# Fitting a minibinder to the surface of RecX

A surface that mixes oily side chains with charged ones poses two problems at once. A binder must fit the nonpolar groups closely enough to displace water, while offering partners to any charges it covers. This site on the regulatory protein RecX, from Actinomycetes, is such a surface: its helices and loops carry valine, leucine and phenylalanine alongside arginine, aspartate and glutamate.

The target sequence, which may be one domain of the protein: MDQSPPAELVRHVAASTGLGVETATRVIADVLAFFGETTEDVVRRRHRELKNRGYRNAQIWALLTEELACRPVAAGPLSERQLRRIVYG

The starting minibinder, of 67 residues: SEEVDKIIDEVLSQLPGVNPAGVESYKEYLLRLIEKYASEDDLEEVRKIAKAFELTYDYYRKQLENQ

Computed backbone of the complex, before any changes:
Amino acid sequence: MDQSPPAELVRHVAASTGLGVETATRVIADVLAFFGETTEDVVRRRHRELKNRGYRNAQIWALLTEELACRPVAAGPLSERQLRRIVYG
Amino acid sequence: SEEVDKIIDEVLSQLPGVNPAGVESYKEYLLRLIEKYASEDDLEEVRKIAKAFELTYDYYRKQLENQ
């Protein structure tokens, strides 16, 4: 694992669930990686590919919205703001 | 087991904004997560892992909205 989860999230989860801090840390890291791999990685890759093919950002957000609706991504349909945030920060 | 499956279904039904097309994938993932971090014979531990998944999802969604 290249990153540790935020300390405040670990404390919240441990307190809410009764898990030990070490176990909570490992579970949270596992879950965040799953969400990133199934959502953020797809969004970044497809945005880059569509940009390379000459699409403008407005077109890309619409295409990504349709593509993500058919993929097992972590969250439901993402807004343009959420997509822009993933790509540009 | 039937009780583990029920726990998973309850948690997944509570996720705000979850993509219906992805629910089966989440169910498969959550089952593997539970097998990794809990004994299926210990339903309290299973519930703890499932709740940790739910809380982490809430955090992840908020990160997307608040940036």

All structures and binding effects here are computed predictions, not measurements.

In the starting model, the binder's second and third helices form the interface. Binder Y26, Y29, L33, F53, T56, Y57 and Y60 cover target V31, L32, F34 and F35, while binder K36 and Y37 make polar contacts with target D30. Each trial alters the template, meaning the best design so far, and is compared with it.

## Trial 1: E45->R + Q67->M

Binder E45, in helix 3, grazes target L19, and the terminal Q67 has no steady partner. Engineered into the template, these substitutions are predicted to preserve binding. R45 brushes target L19 and T23, and M67 lies against target R85 and I86. These peripheral contacts apparently add little, and the template is unchanged.

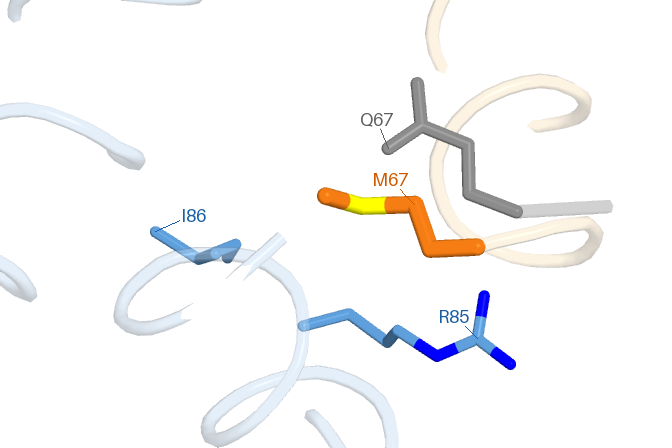
Binder Q67->M near target R85 and I86, with the old side chain gray, the new one orange and target residues blue. Each close-up shows one of several predicted models, with close polar atoms joined by dashes; some don't hold up in repeat predictions, and the text doesn't count them.

## Trial 2: N19->Q + L64->M

Neither binder N19, in a loop, nor L64, in helix 3, touches the target consistently. Relative to the template, predicted binding is essentially unchanged. The longer side chains do reach the target, Q19 at C70 and M64 at V73, but the cost of ordering flexible chains may offset the contact. Neither is kept.

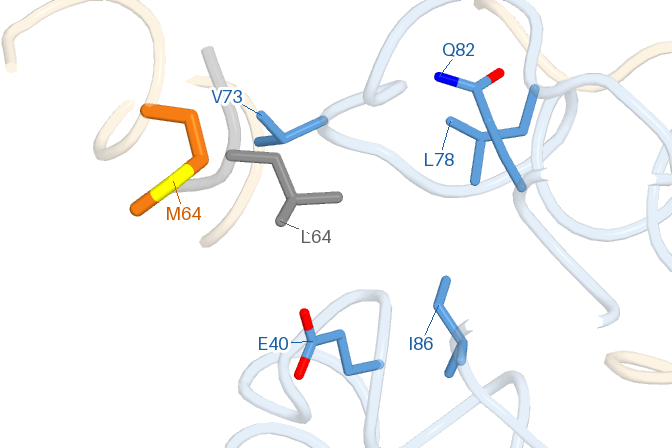
Binder L64->M with target E40, V73, L78, Q82 and I86.

## Trial 3: N19->T + Y60->W

Binder N19 lacks a steady partner, whereas Y60, in helix 3, rests on target L32 and F35. This variant is expected to bind on par with the template. T19 finds no lasting contact, and W60 meets the same residues as tyrosine, so the larger ring seems to add little in this setting. The template stands.

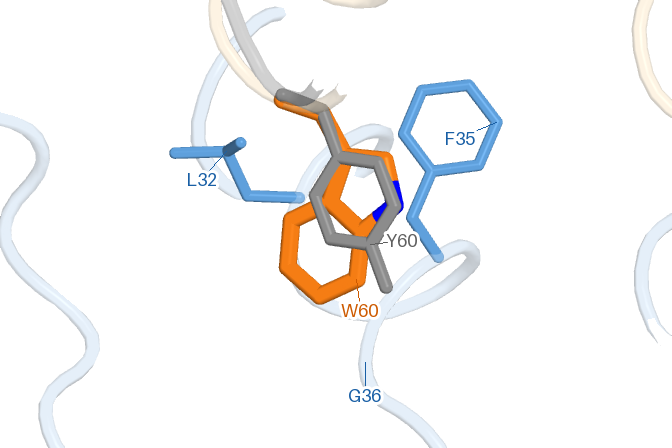
Binder Y60->W with target L32, F35 and G36, the old binder superimposed on the new pose.

## Trial 4: F53->I + Y57->F

In binder helix 3, F53 covers target V31 and F35, and Y57 also meets F35. Built into the template, the pair loosens predicted binding.

I53 retains only target V31, while F57 contacts target V31, F35 and P72. The binder shifts: its I49 and Y59 gain contacts, but its Y29 loses a hydrogen bond to target D30, and its Y29 and L33 no longer pack against target V31. Replacing a flat ring with a branched chain, removing a hydroxyl, or both may unseat the central packing. The pair is discarded.

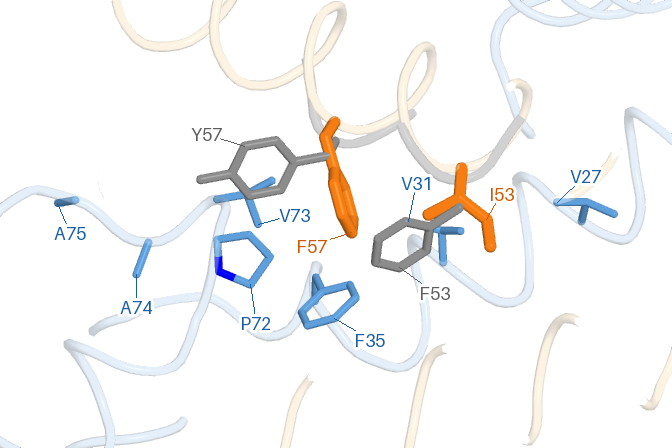
Binder F53->I + Y57->F amid target residues including V27, V31, F35 and P72.

## Trial 5: G22->L + Y60->W

Binder G22, in helix 2, has no side chain and no steady contact, and Y60 lies on target L32 and F35. Relative to the template, predicted binding improves.

L22 nestles against target E67, C70 and R71, and W60 now covers target F35 and P72. Binder A21, S25 and T56 also gain contact with target C70, R46 and I28, respectively. Leucine plausibly buries the cysteine and the nonpolar stems of its charged neighbours, and it favors a helix more than glycine does. The neutral result with W60 in trial 3 points toward L22, but neither substitution is tested alone and they may cooperate. Both enter the template.

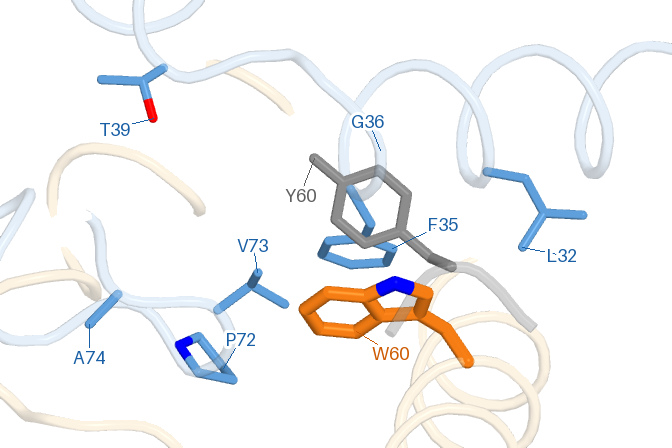
Binder Y60->W with target residues including L32, F35, P72 and V73.

## Trial 6: R61->W

Binder R61, in helix 3, leans on target P72 in the current template. The variant is expected to bind more weakly. W61 still meets P72, but the distant binder Y37 loses its hydrogen bond to the backbone of target R26. The rigid ring may disturb how the binder sits, although the local contacts do not explain the loss. R61 stays.

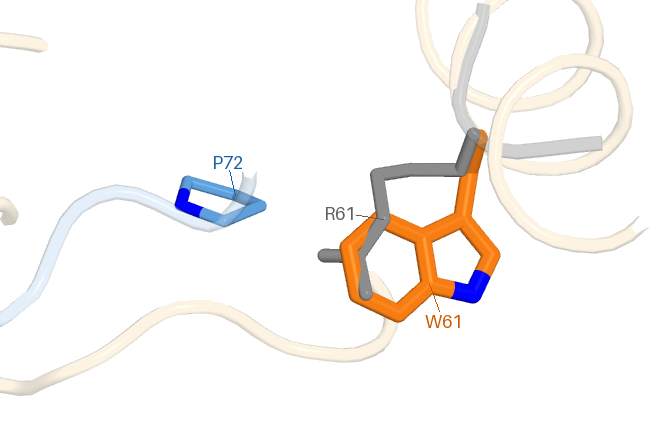
Binder R61->W beside target P72.

## Trial 7: E24->Q + A52->S

Binder E24, in helix 2, only skims target R53, while A52, in helix 3, lightly touches target V13, T17, L19 and V27. Introduced together, the substitutions preserve modelled binding. Both new side chains keep the same faint contacts, and binder T56 loses touch with target I28. Removing the charge at position 24 may cost little because the glutamate is scarcely engaged. Neither is adopted.

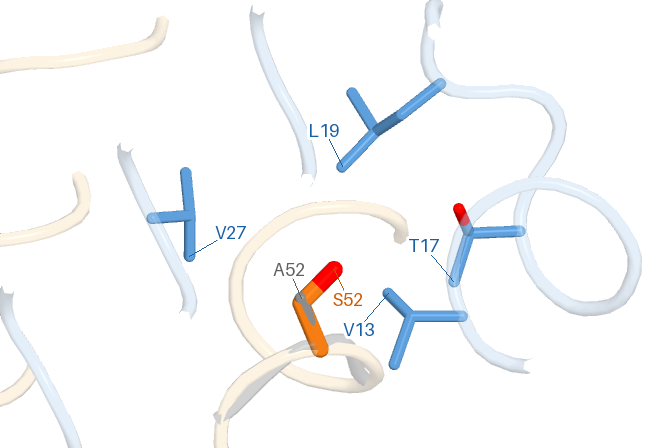
Binder A52->S with target V13, T17, L19 and V27.

## Trial 8: L22->I + E24->R

Binder L22 sits against target E67, C70 and R71, and E24 lies at the edge of target R53. Relative to the template, predicted binding deteriorates.

I22 loses target C70. R24 gains packing and a hydrogen bond with target Y55, but brings a positive charge close to target R53. Either this repulsion or the altered fit of isoleucine, which branches nearer the backbone than leucine, could be responsible. The template keeps L22 and E24.

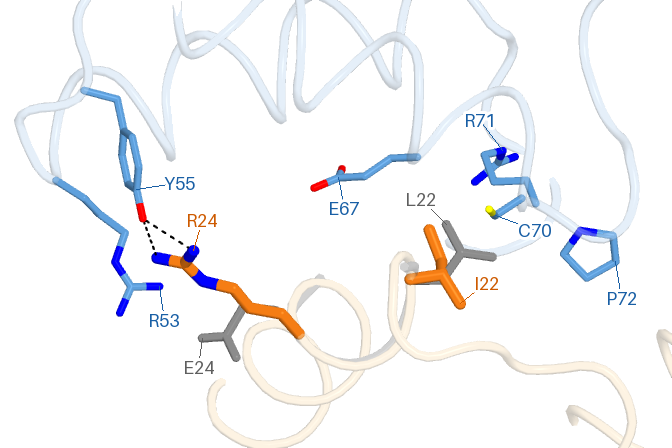
Binder L22->I + E24->R with target R53, Y55, E67, C70, R71 and P72.

## Trial 9: E28->D

Binder E28, in helix 2, forms salt bridges with target R46 and R53 while lying near the like-charged target E49. The variant is expected to match the template in binding. D28 keeps both the attractions and the unfavorable neighbour, so shortening the side chain probably leaves the electrostatic balance intact. E28 is retained.

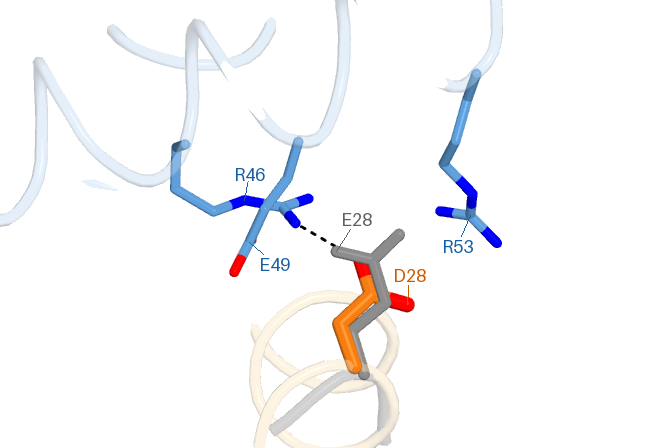
Binder E28->D with target R46, E49 and R53.

## Trial 10: K51->S + R61->Y

Along binder helix 3, K51 rests against target T17 and R61 against target P72. Engineered into the template, the substitutions are predicted to loosen binding.

S51 hardly reaches T17, and Y61 has no steady partner. Binder N19 and A21 also leave target C70, and A21 leaves target E66. The long stems of lysine and arginine may supply packing that these replacements cannot. Both aromatics tried at position 61 accompany a setback, though here serine may share the blame. Neither substitution is kept.

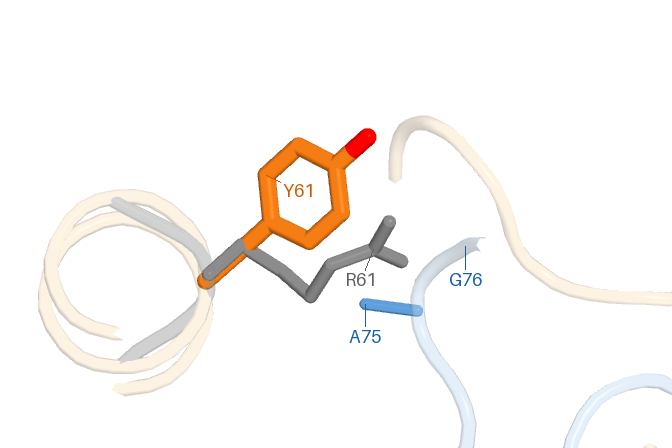
Binder R61->Y with target A75 and G76, the old binder superimposed on the new pose.

## Trial 11: L55->E

Binder L55, in helix 3, makes a nonpolar contact with target V13. Relative to the template, computed binding holds steady. E55 trades that contact for a hydrogen bond to target S16, suggesting a position exposed enough to accept either chemistry. L55 remains.

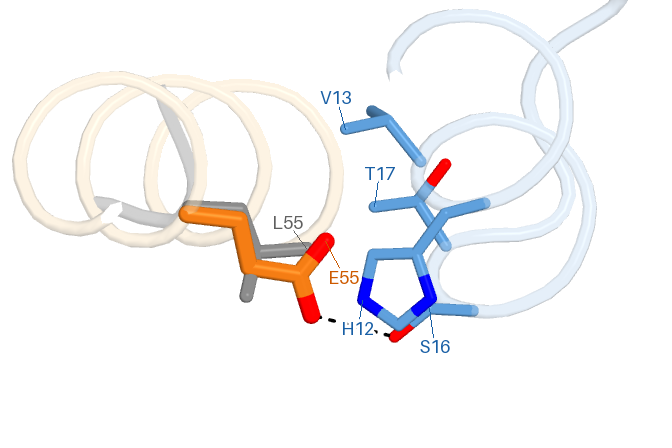
Binder L55->E with target H12, V13, S16 and T17.

## Trial 12: E24->D

Binder E24 makes only glancing contact with target R53. The variant is expected to bind more strongly than the template.

D24 forms salt bridges with target R46 and R53. Binder E28 gives up its own bridge to R46, and binder L33 gains contact with target V27. Aspartate carries the same charge as glutamate on a chain one methylene shorter, so the likely advantage is placement: it holds the carboxylate near both arginines with less flexibility to lose. This fits the earlier variants, in which the longer glutamate and glutamine scarcely engage and arginine brings a repelling charge. D24 joins the template.

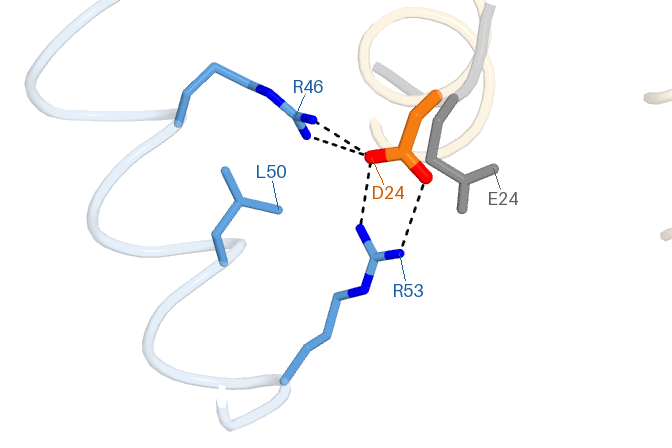
Binder E24->D with target R46, L50 and R53.

## Trial 13: L64->M

Binder L64 now touches target V73. Placed in the template, methionine preserves predicted binding. M64 spans target P72 and V73, and binder W60 regains target L32, but binder R61 loses P72. Packing seems to be redistributed without net benefit, and L64 stays.

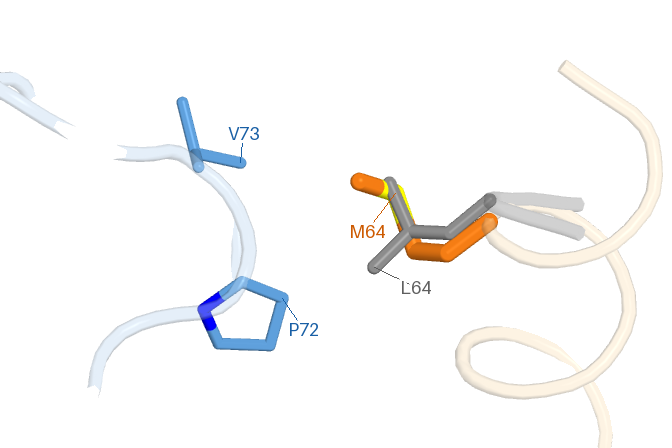
Binder L64->M beside target P72 and V73.

## Trial 14: A21->V

Binder A21, in helix 2, lies against target E66 and C70. Relative to the template, modelled binding is about the same. V21 keeps those neighbours and adds target E67, so there appears to be room for more bulk but little reward for it. A21 is retained.

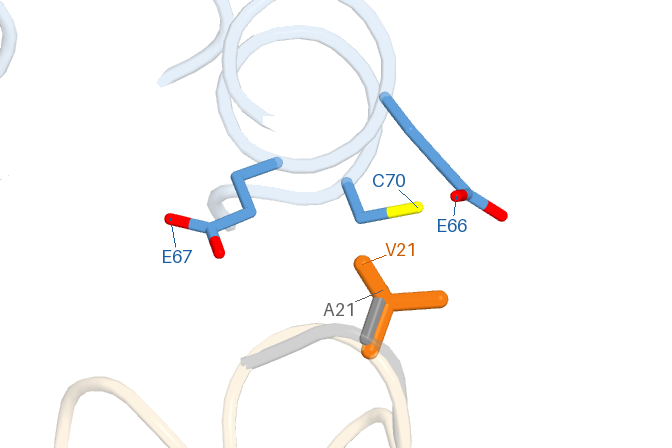
Binder A21->V with target E66, E67 and C70.

## Trial 15: L55->V

Binder L55 rests on target V13. The valine variant is expected to bind about as well as the template. V55 touches target H12 as well as V13. Together with trial 11, this suggests that position 55 tolerates changes in both size and polarity. The template is unchanged.

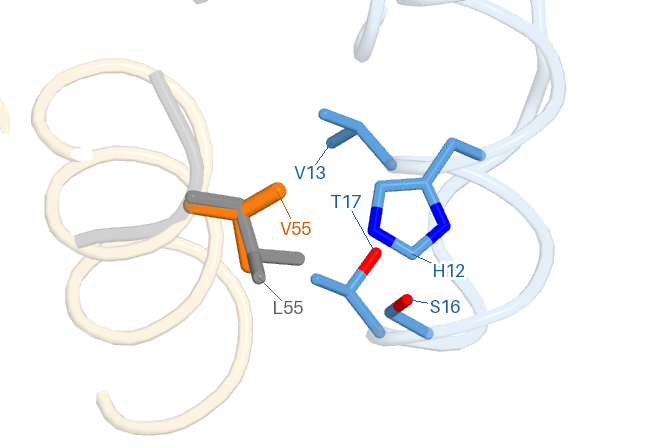
Binder L55->V with target H12, V13, S16 and T17.

## Trial 16: L33->I + Y37->F

In binder helix 2, L33 covers target V27 and V31. Binder Y37 lies along target R26, V27 and D30, hydrogen bonding to D30 and to the backbone of R26. Engineered into the template, the pair loosens predicted binding.

I33 merely grazes target D30 and V31. F37 keeps the ring contacts but, lacking a hydroxyl, loses the hydrogen bonds. Binder Y29 gains a hydrogen bond to target D30, while binder N19 and A21 lose their contacts around target C70. Poorer packing and lost polar anchoring are both plausible causes, and this trial cannot separate them. The pair is discarded.

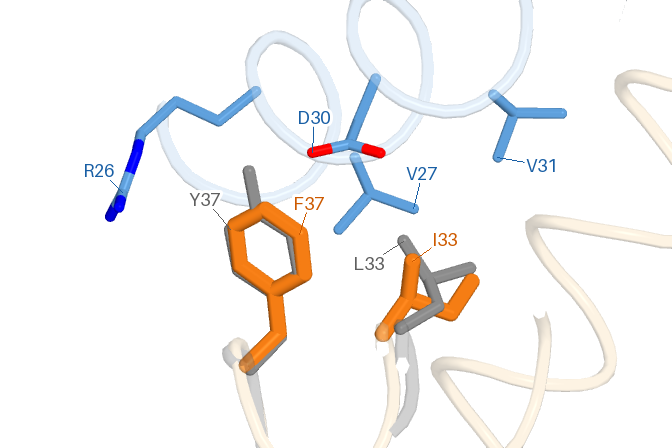
Binder L33->I + Y37->F with target R26, V27, D30 and V31, the old binder superimposed on the new pose.

## The resulting design: G22->L + E24->D + Y60->W

The best design overall is the template established in trial 12: SEEVDKIIDEVLSQLPGVNPALVDSYKEYLLRLIEKYASEDDLEEVRKIAKAFELTYDYWRKQLENQ

It is predicted to bind far better than the starting design, and its interface is modelled with confidence.

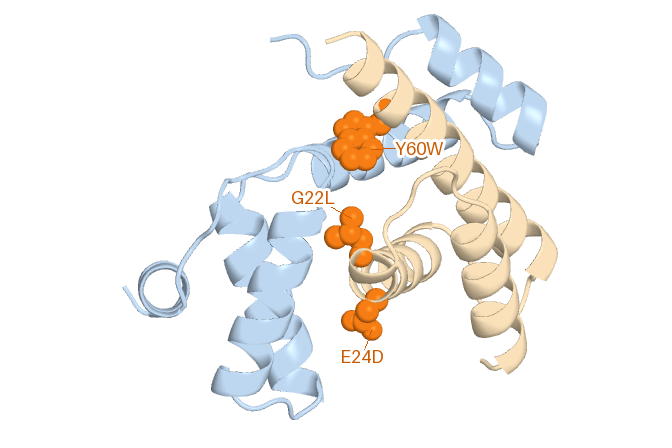
The whole final complex, with the target pale blue, the binder pale orange and the side chains from G22->L + E24->D + Y60->W as orange spheres.

## What RecX asks of a binder

The predictions favor a largely aromatic, nonpolar centre, with binder Y26, Y29, L33, F53, T56, Y57 and W60 covering the patch around target V31 and F35. Beside it, binder K36 and Y37 provide polar partners for target D30.

They also favor extending the interface along helix 2. Leucine at binder position 22, in company with W60, reaches target E67, C70 and R71. A short acid at position 24 pairs with target R46 and R53, while either acid serves at position 28. Binder positions 21, 55 and 64 accept the alternatives tried, and added contacts there bring no clear predicted gain.

The models disfavor tryptophan in place of binder R61, as well as the pairs F53->I + Y57->F, L22->I + E24->R, K51->S + R61->Y and L33->I + Y37->F. Although blame within each pair is unresolved, the cautious course is to keep the central rings, their hydroxyls and the leucines at 22 and 33, and to avoid positive charge beside target R53.